Target, a MEKHLA domain-containing protein from Gammaproteobacteria: MKKRPEILDSEYYLNHGIILQESLHRLTGEFLFDGGLVSMDRLWTAPFALVSHGTESDPILNFGNMSALLLFEQDWDDFVQTPSRLSAEAVAQSERGLFLEEVQKKGFINHYSGVRISSKGKRFRIDNAIVWNLHDRHGNFYGQAAIFRNWRFINS

Starting design, a 63-residue minibinder: MKELTIEEKIKELESAITILDIGMSKFDKYMKKSEEHDKIMAKMSEIKQMLFDELEKYEKLLQ

The site on the target ran from a helix (E95, L98, F99, E102, K105, K106) through a loop (F108 to S113) to strands carrying R123, R125, D127 and R152. The binder's first helix lay mainly along the target's helix and loop, while its second faced the loop and strands. Below, residues numbered up to 63 are the binder's and higher numbers are the target's. All structures and outcomes here were predicted rather than measured, so real binding may differ.

Round 1 changed T18→N in the first helix, and the design ranked about the same as the start, which remained the running best. Threonine had rested against target E95 and F99, whereas the more polar asparagine only grazed E95 and S113. The binder also shifted, separating I22 from target F99, so these particular contacts seemed to count for little.

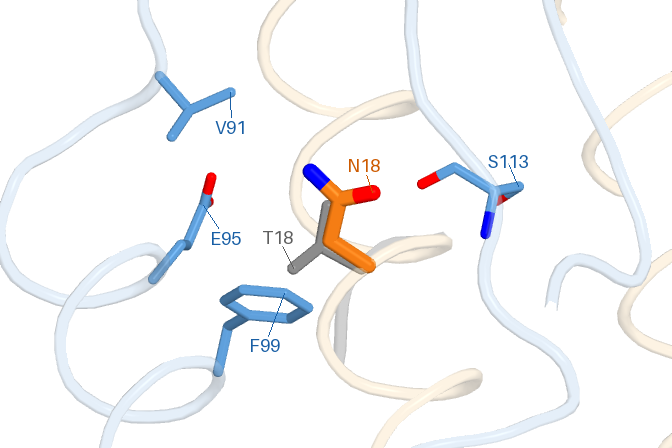
T18→N beside target E95, F99 and S113, with the old side chain in gray, the new one in orange and target residues in blue. Only one of the repeated predictions is pictured each time, with dashes for its possible hydrogen bonds; the text counts only contacts that most of the models share.

In round 2, D21→E also left the ranking essentially unchanged and was not kept. Binder D21, in the first helix, sat against target H111, Y112 and S113 and hydrogen-bonded to both the backbone and side chain of S113. Glutamate reproduced all of this despite its extra carbon, including the placement of a negative charge near target D127.

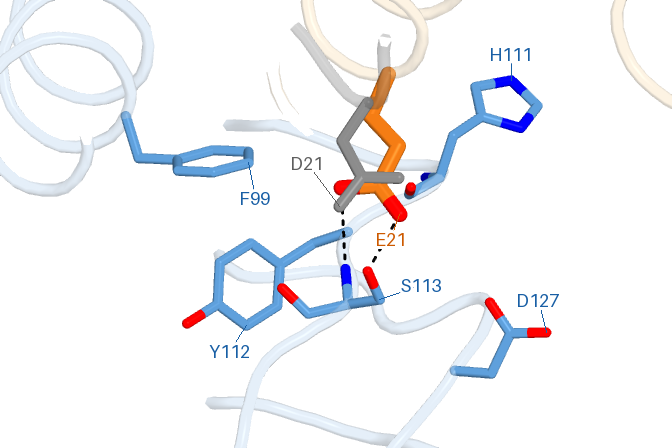
D21→E with target H111, Y112, S113 and D127.

Round 3 tried K26→I, which ranked worse. This first-helix lysine had lain against target E102 and formed a salt bridge with it, although the like-charged K105 was close by. The variant could not be placed reliably on the target. Isoleucine cannot pair with a carboxylate, and losing that pairing probably outweighed any relief from repulsion.

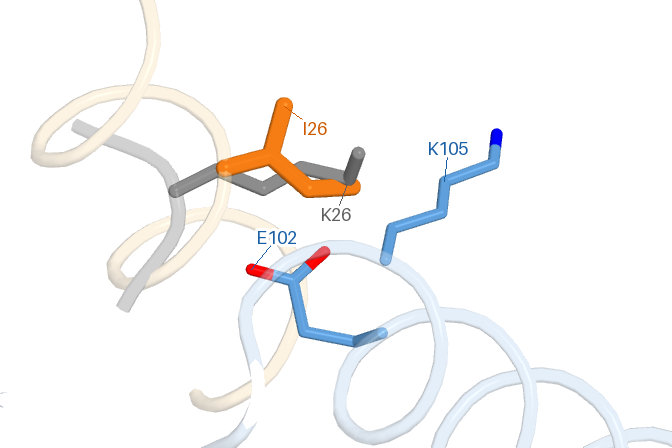
K26→I with target E102 and K105.

Round 4 combined S25→N, K48→R and Q63→Y, and the result ranked worse. Binder S25 had fitted against target I109 and N110, hydrogen-bonding to the latter. K48, in the second helix, had linked the backbone of target H111 with the carboxylate of D127, and the terminal Q63 had touched N155. No dependable binding arrangement was predicted for the variant. Larger side chains may have disturbed the closely spaced hydrogen bonds along the loop, but no single change could be blamed.

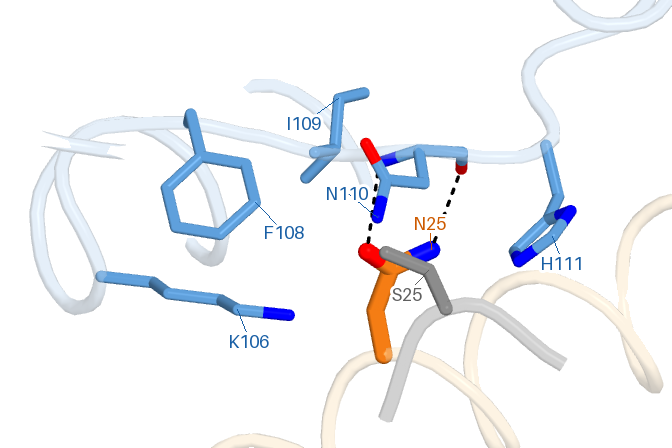
S25→N with target K106 and loop residues F108 to H111.

With D21→T, D28→N and F52→R together, round 5 ranked far worse. D21 had bonded to target S113, and D28, two turns further along, to N110 and H111. F52 on the second helix had covered target R125 and D127. The set thus altered two attachments to the loop and one to the strands at once. The binder's position became uncertain, leaving no way to separate their effects.

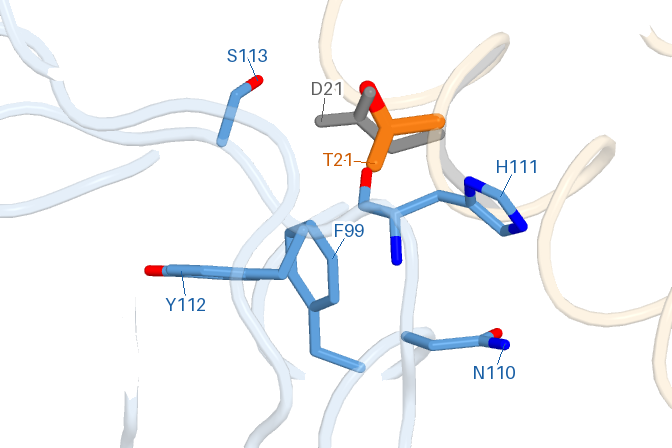
D21→T, overlaid on the earlier design's pose, with target F99 and N110 to S113.

Y30→E, in round 6, ranked level with the start, which stayed the running best. The first-helix tyrosine had leaned on target K105 and K106, and glutamate replaced that with a salt bridge to K106. Lysine offers both a hydrocarbon stem and a charged tip, and engaging either appeared about equally useful from this position.

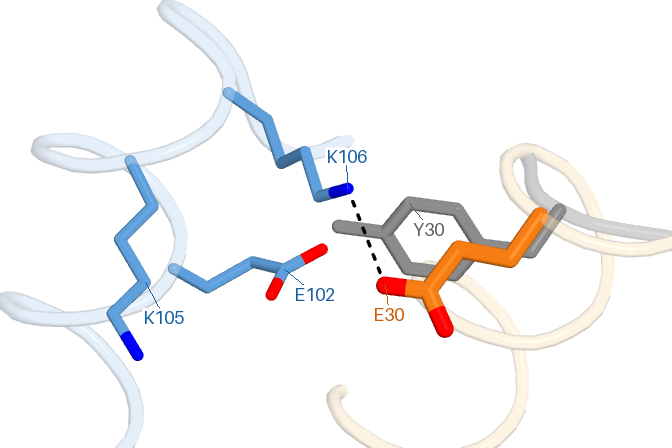
Y30→E with target E102, K105 and K106.

Round 7 changed the neighbouring residue, K29→Y, and ranked far better, becoming the running best. Lysine had made a salt bridge with target E102, touched F108 and hydrogen-bonded to its backbone. Tyrosine gave up those polar links and settled against both K106 and F108. Nearby, binder S25 gained hydrogen bonds to K106, while T18 and I22 lost contact with F99.

A broad aromatic ring plausibly suited the surface formed by a phenylalanine and a lysine stem. The change also removed a positive charge from beside target K106, which may have helped that residue approach the binder.

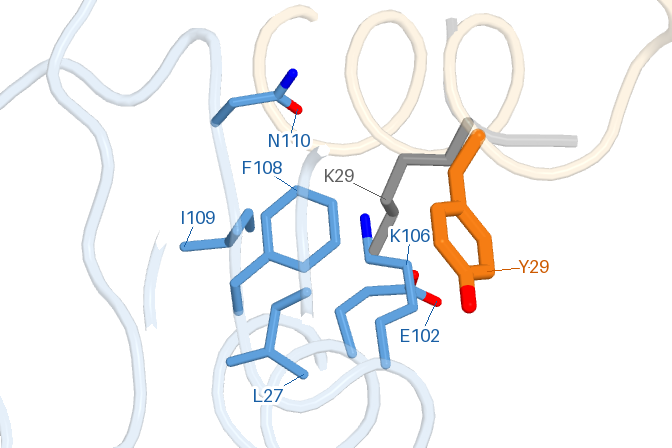
K29→Y with target E102, K106, F108, I109 and N110.

Built on the Y29 design, round 8 made L55→A and ranked worse. Leucine had reached from the second helix to target R125, which alanine could scarcely touch. Binder E56 and E59 also lost contacts with target R152, and new packing of D21 and F52 against S113 did not compensate. The leucine's bulk likely helped seat this end of the helix on the strands.

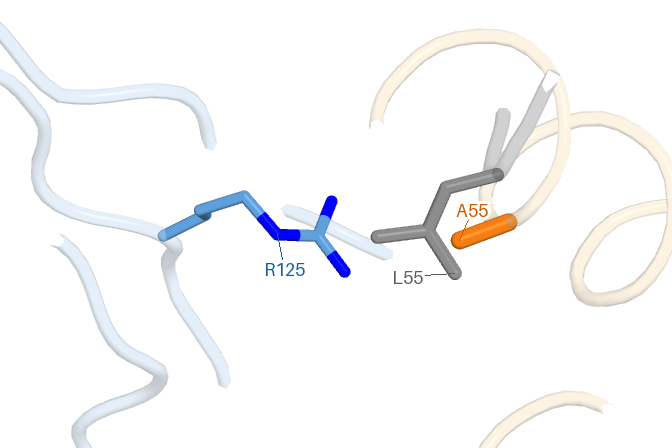
L55→A with target R125.

Round 9 brought in E14→D, D21→S and E59→D. The design ranked better, and all three were carried forward in the running best. At position 14, a salt bridge with target R125 gave way to contact with V115 and a hydrogen bond to its backbone. S21 stayed against Y112 and bonded to the backbone of H111 and S113. Near the end of the second helix, D59 exchanged salt bridges with R125 and R152 for one with R123, and also reached I154 and N155.

Elsewhere, binder E7, I17 and I19 picked up target R123, S113 and E95 respectively, while K48 lost its salt bridge with D127. Three shorter side chains may have let the helices settle differently, but the gain belonged to the set as a whole.

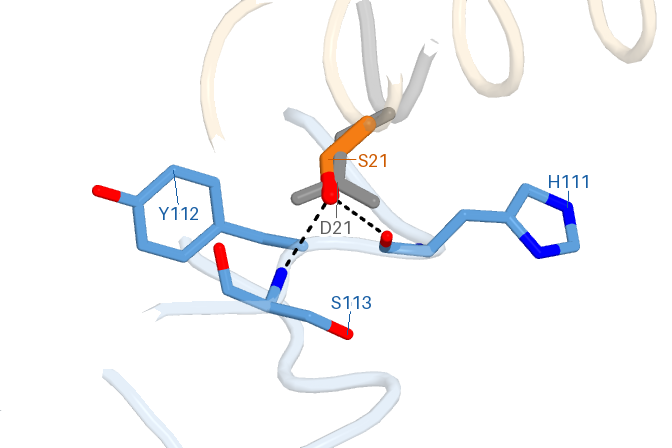
D21→S with target H111, Y112 and S113.

In round 10, K26→R made no real difference to the ranking and was set aside. Arginine kept the packing and salt bridge with target E102, as well as the proximity to K105. Taken with the isoleucine result, this suggested that a long, positively charged side chain mattered more than which one it was.

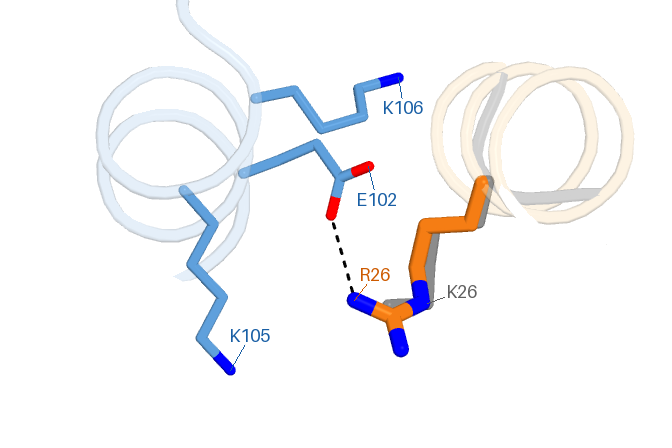
K26→R with target E102, K105 and K106.

Round 11 made the same substitution near the binder's N-terminus, K2→R, and ranked on a par with the running best, which was retained. Neither residue at this loop position made lasting contact with the target, so there was little for the change to affect.

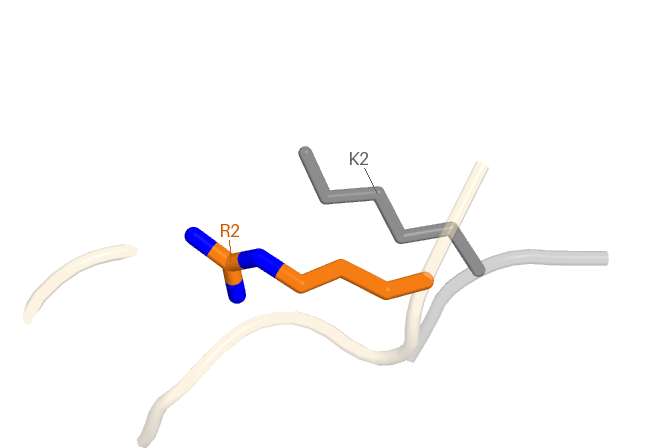
K2→R, with no target residue near enough to be shown.

F52→V ranked worse in round 12. In the running best, the phenylalanine ring spanned target S113, G114 and R125, but valine reached only R125. The salt bridge from binder E7 to R123 and the hydrogen bond from D28 to N110 also disappeared, although K48 gained a bond to N128. The small, branched side chain apparently gave up coverage without offering an interaction of its own in return.

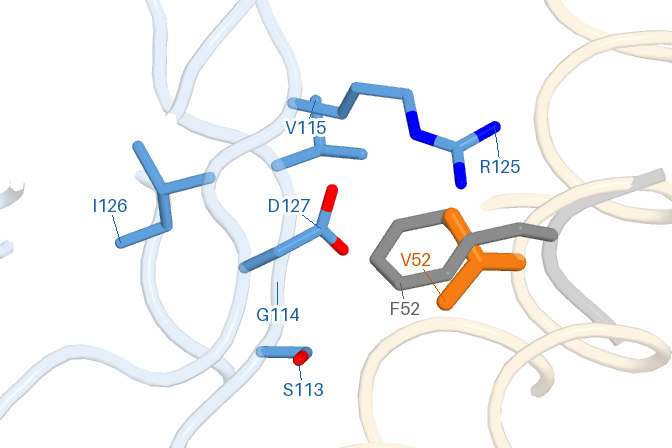
F52→V with target S113 to V115 and R125 to D127.

Round 13 grouped I17→T, T18→K and D59→I, and ranked far worse. On the first helix, I17 had touched target S113 and T18 had touched E95. On the second, D59 had engaged R123, I154 and N155. The prediction gave no trustworthy placement for the variant. Lost hydrophobic contact, crowding by the lysine and removal of an acid beside the target's arginines were all possible causes, and none was tested alone.

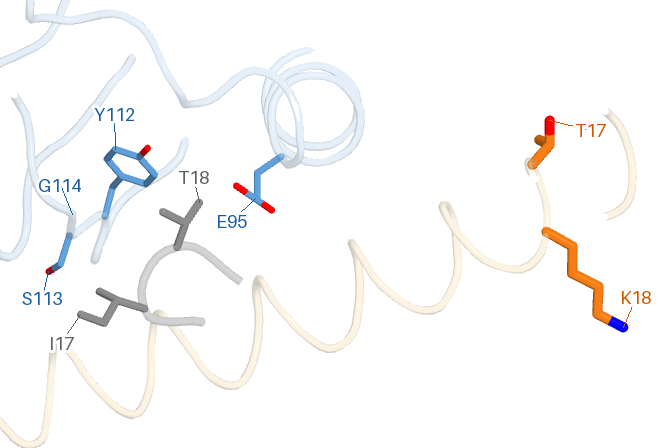
T18→K and I17→T, overlaid on the earlier design's pose, with target E95, Y112, S113 and G114.

Round 14 tried F52→R by itself, which ranked better and became the running best. In place of the ring's contacts with target S113, G114 and R125, arginine lay against D127 and formed a salt bridge with it, despite the nearby positive charge of R152. Binder D14 moved from V115 to a salt bridge with R125, T18 gained a hydrogen bond to the backbone of S113, and E7 let go of R123.

Pairing with the acid in this arginine-rich patch seemed to be worth more than covering the surface with a ring. The same change had been part of the far worse set in round 5, so that result probably reflected its companion changes or the different surrounding sequence.

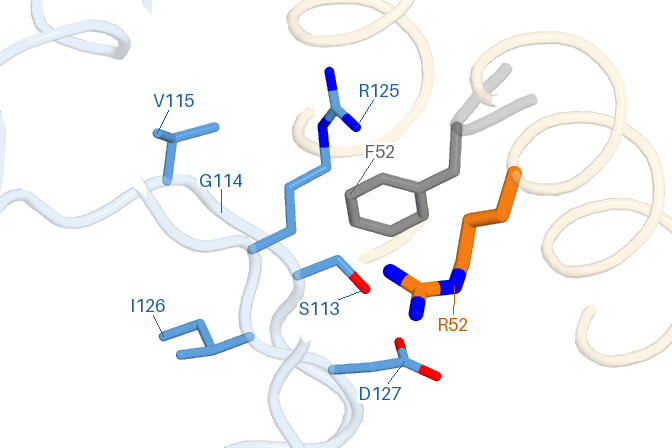
F52→R with target S113 to V115 and R125 to D127.

Round 15 applied I19→L, R52→F and L55→V, a combination that ranked worse. Leucine at 19 touched target E95 just as isoleucine had. Phenylalanine at 52 spread over S113, G114, V115 and R125 but gave up the D127 salt bridge, and valine at 55 met V115 instead of R125. Binder D14 also swung from R125 back to V115. Undoing the previous round's charge pairs was a likely contributor, though the other two changes could have played a part.

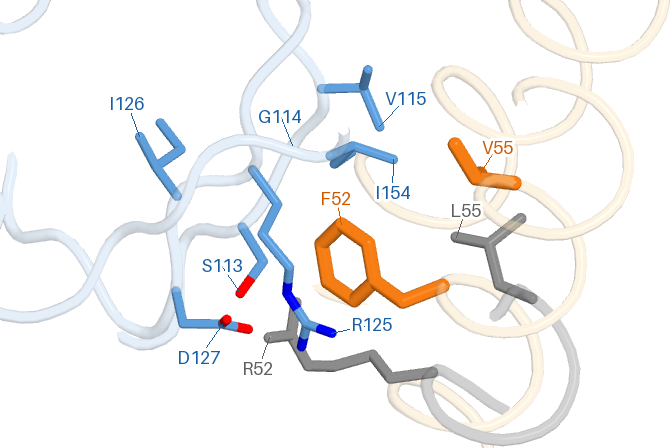
R52→F and L55→V with target S113 to V115, R125 to D127 and I154.

In round 16, S21→A, L55→K and D59→N together ranked far worse. S21 had sat against target Y112 and S113 and bonded to the S113 backbone, while L55 had rested on R125 and D59 had formed a salt bridge with it. The variant's contacts could not be predicted with confidence. Chemically, it lost a hydroxyl at the loop, and beside R125 it both added a positive charge and removed a negative one. Any of these could have hurt.

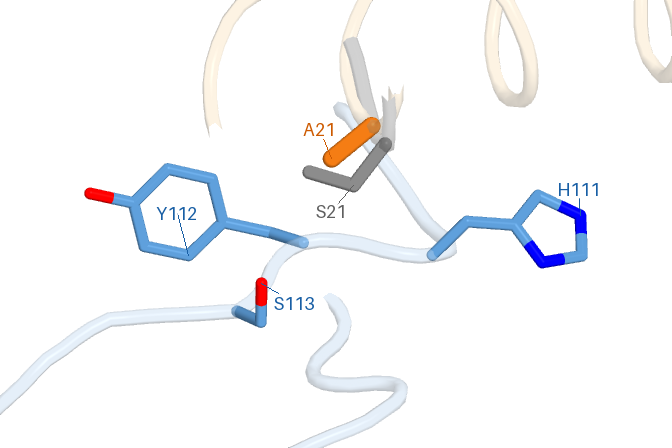
S21→A with target H111, Y112 and S113.

The best design overall was the one from round 14: MKELTIEEKIKELDSAITILSIGMSKFDYYMKKSEEHDKIMAKMSEIKQMLRDELEKYDKLLQ

It carried E14→D, D21→S, K29→Y, F52→R and E59→D, ranked far better than the start, and had a confidently predicted interface.

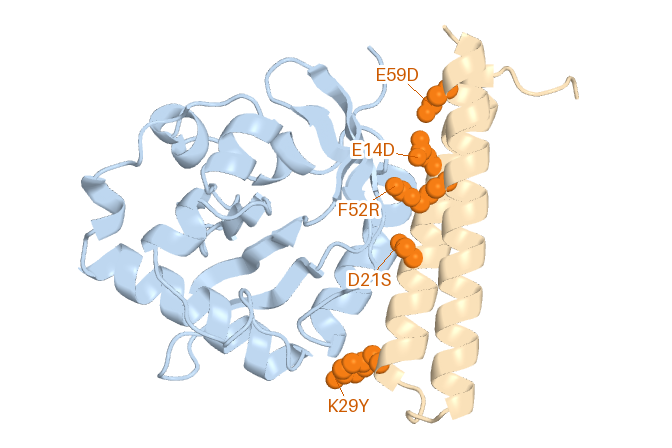
The final complex, with the target in pale blue, the binder in pale orange and side chains that differ from the start as orange spheres.

Against this target's helix, the predictions favored a tyrosine at binder position 29, lying on K106 and F108, which gave the clearest gain from a single change. They also favored lysine or arginine at 26, facing E102. Position 30 accepted either tyrosine or glutamate. I22 supplied hydrophobic contact with target L98, F99, I109 and Y112, though it was never varied.

Along the target's loop, the preferred design used small polar residues at 18, 21, 25 and 28, together with K48, to make hydrogen bonds, several of them to the backbone. On the strands, it matched charges: arginine at 52 for target D127, and acids at 14, 56 and 59 for R125 and R152, with leucine at 55 resting on R125. The aspartates at 14 and 59 and the serine at 21 were supported only as a group.

The changes to avoid, by these predictions, were swapping the charge at 26 for a hydrophobic residue and shrinking 52 or 55 to a small nonpolar one. The steepest drops came from combinations that disturbed the binder's contacts with the loop and the strands at the same time.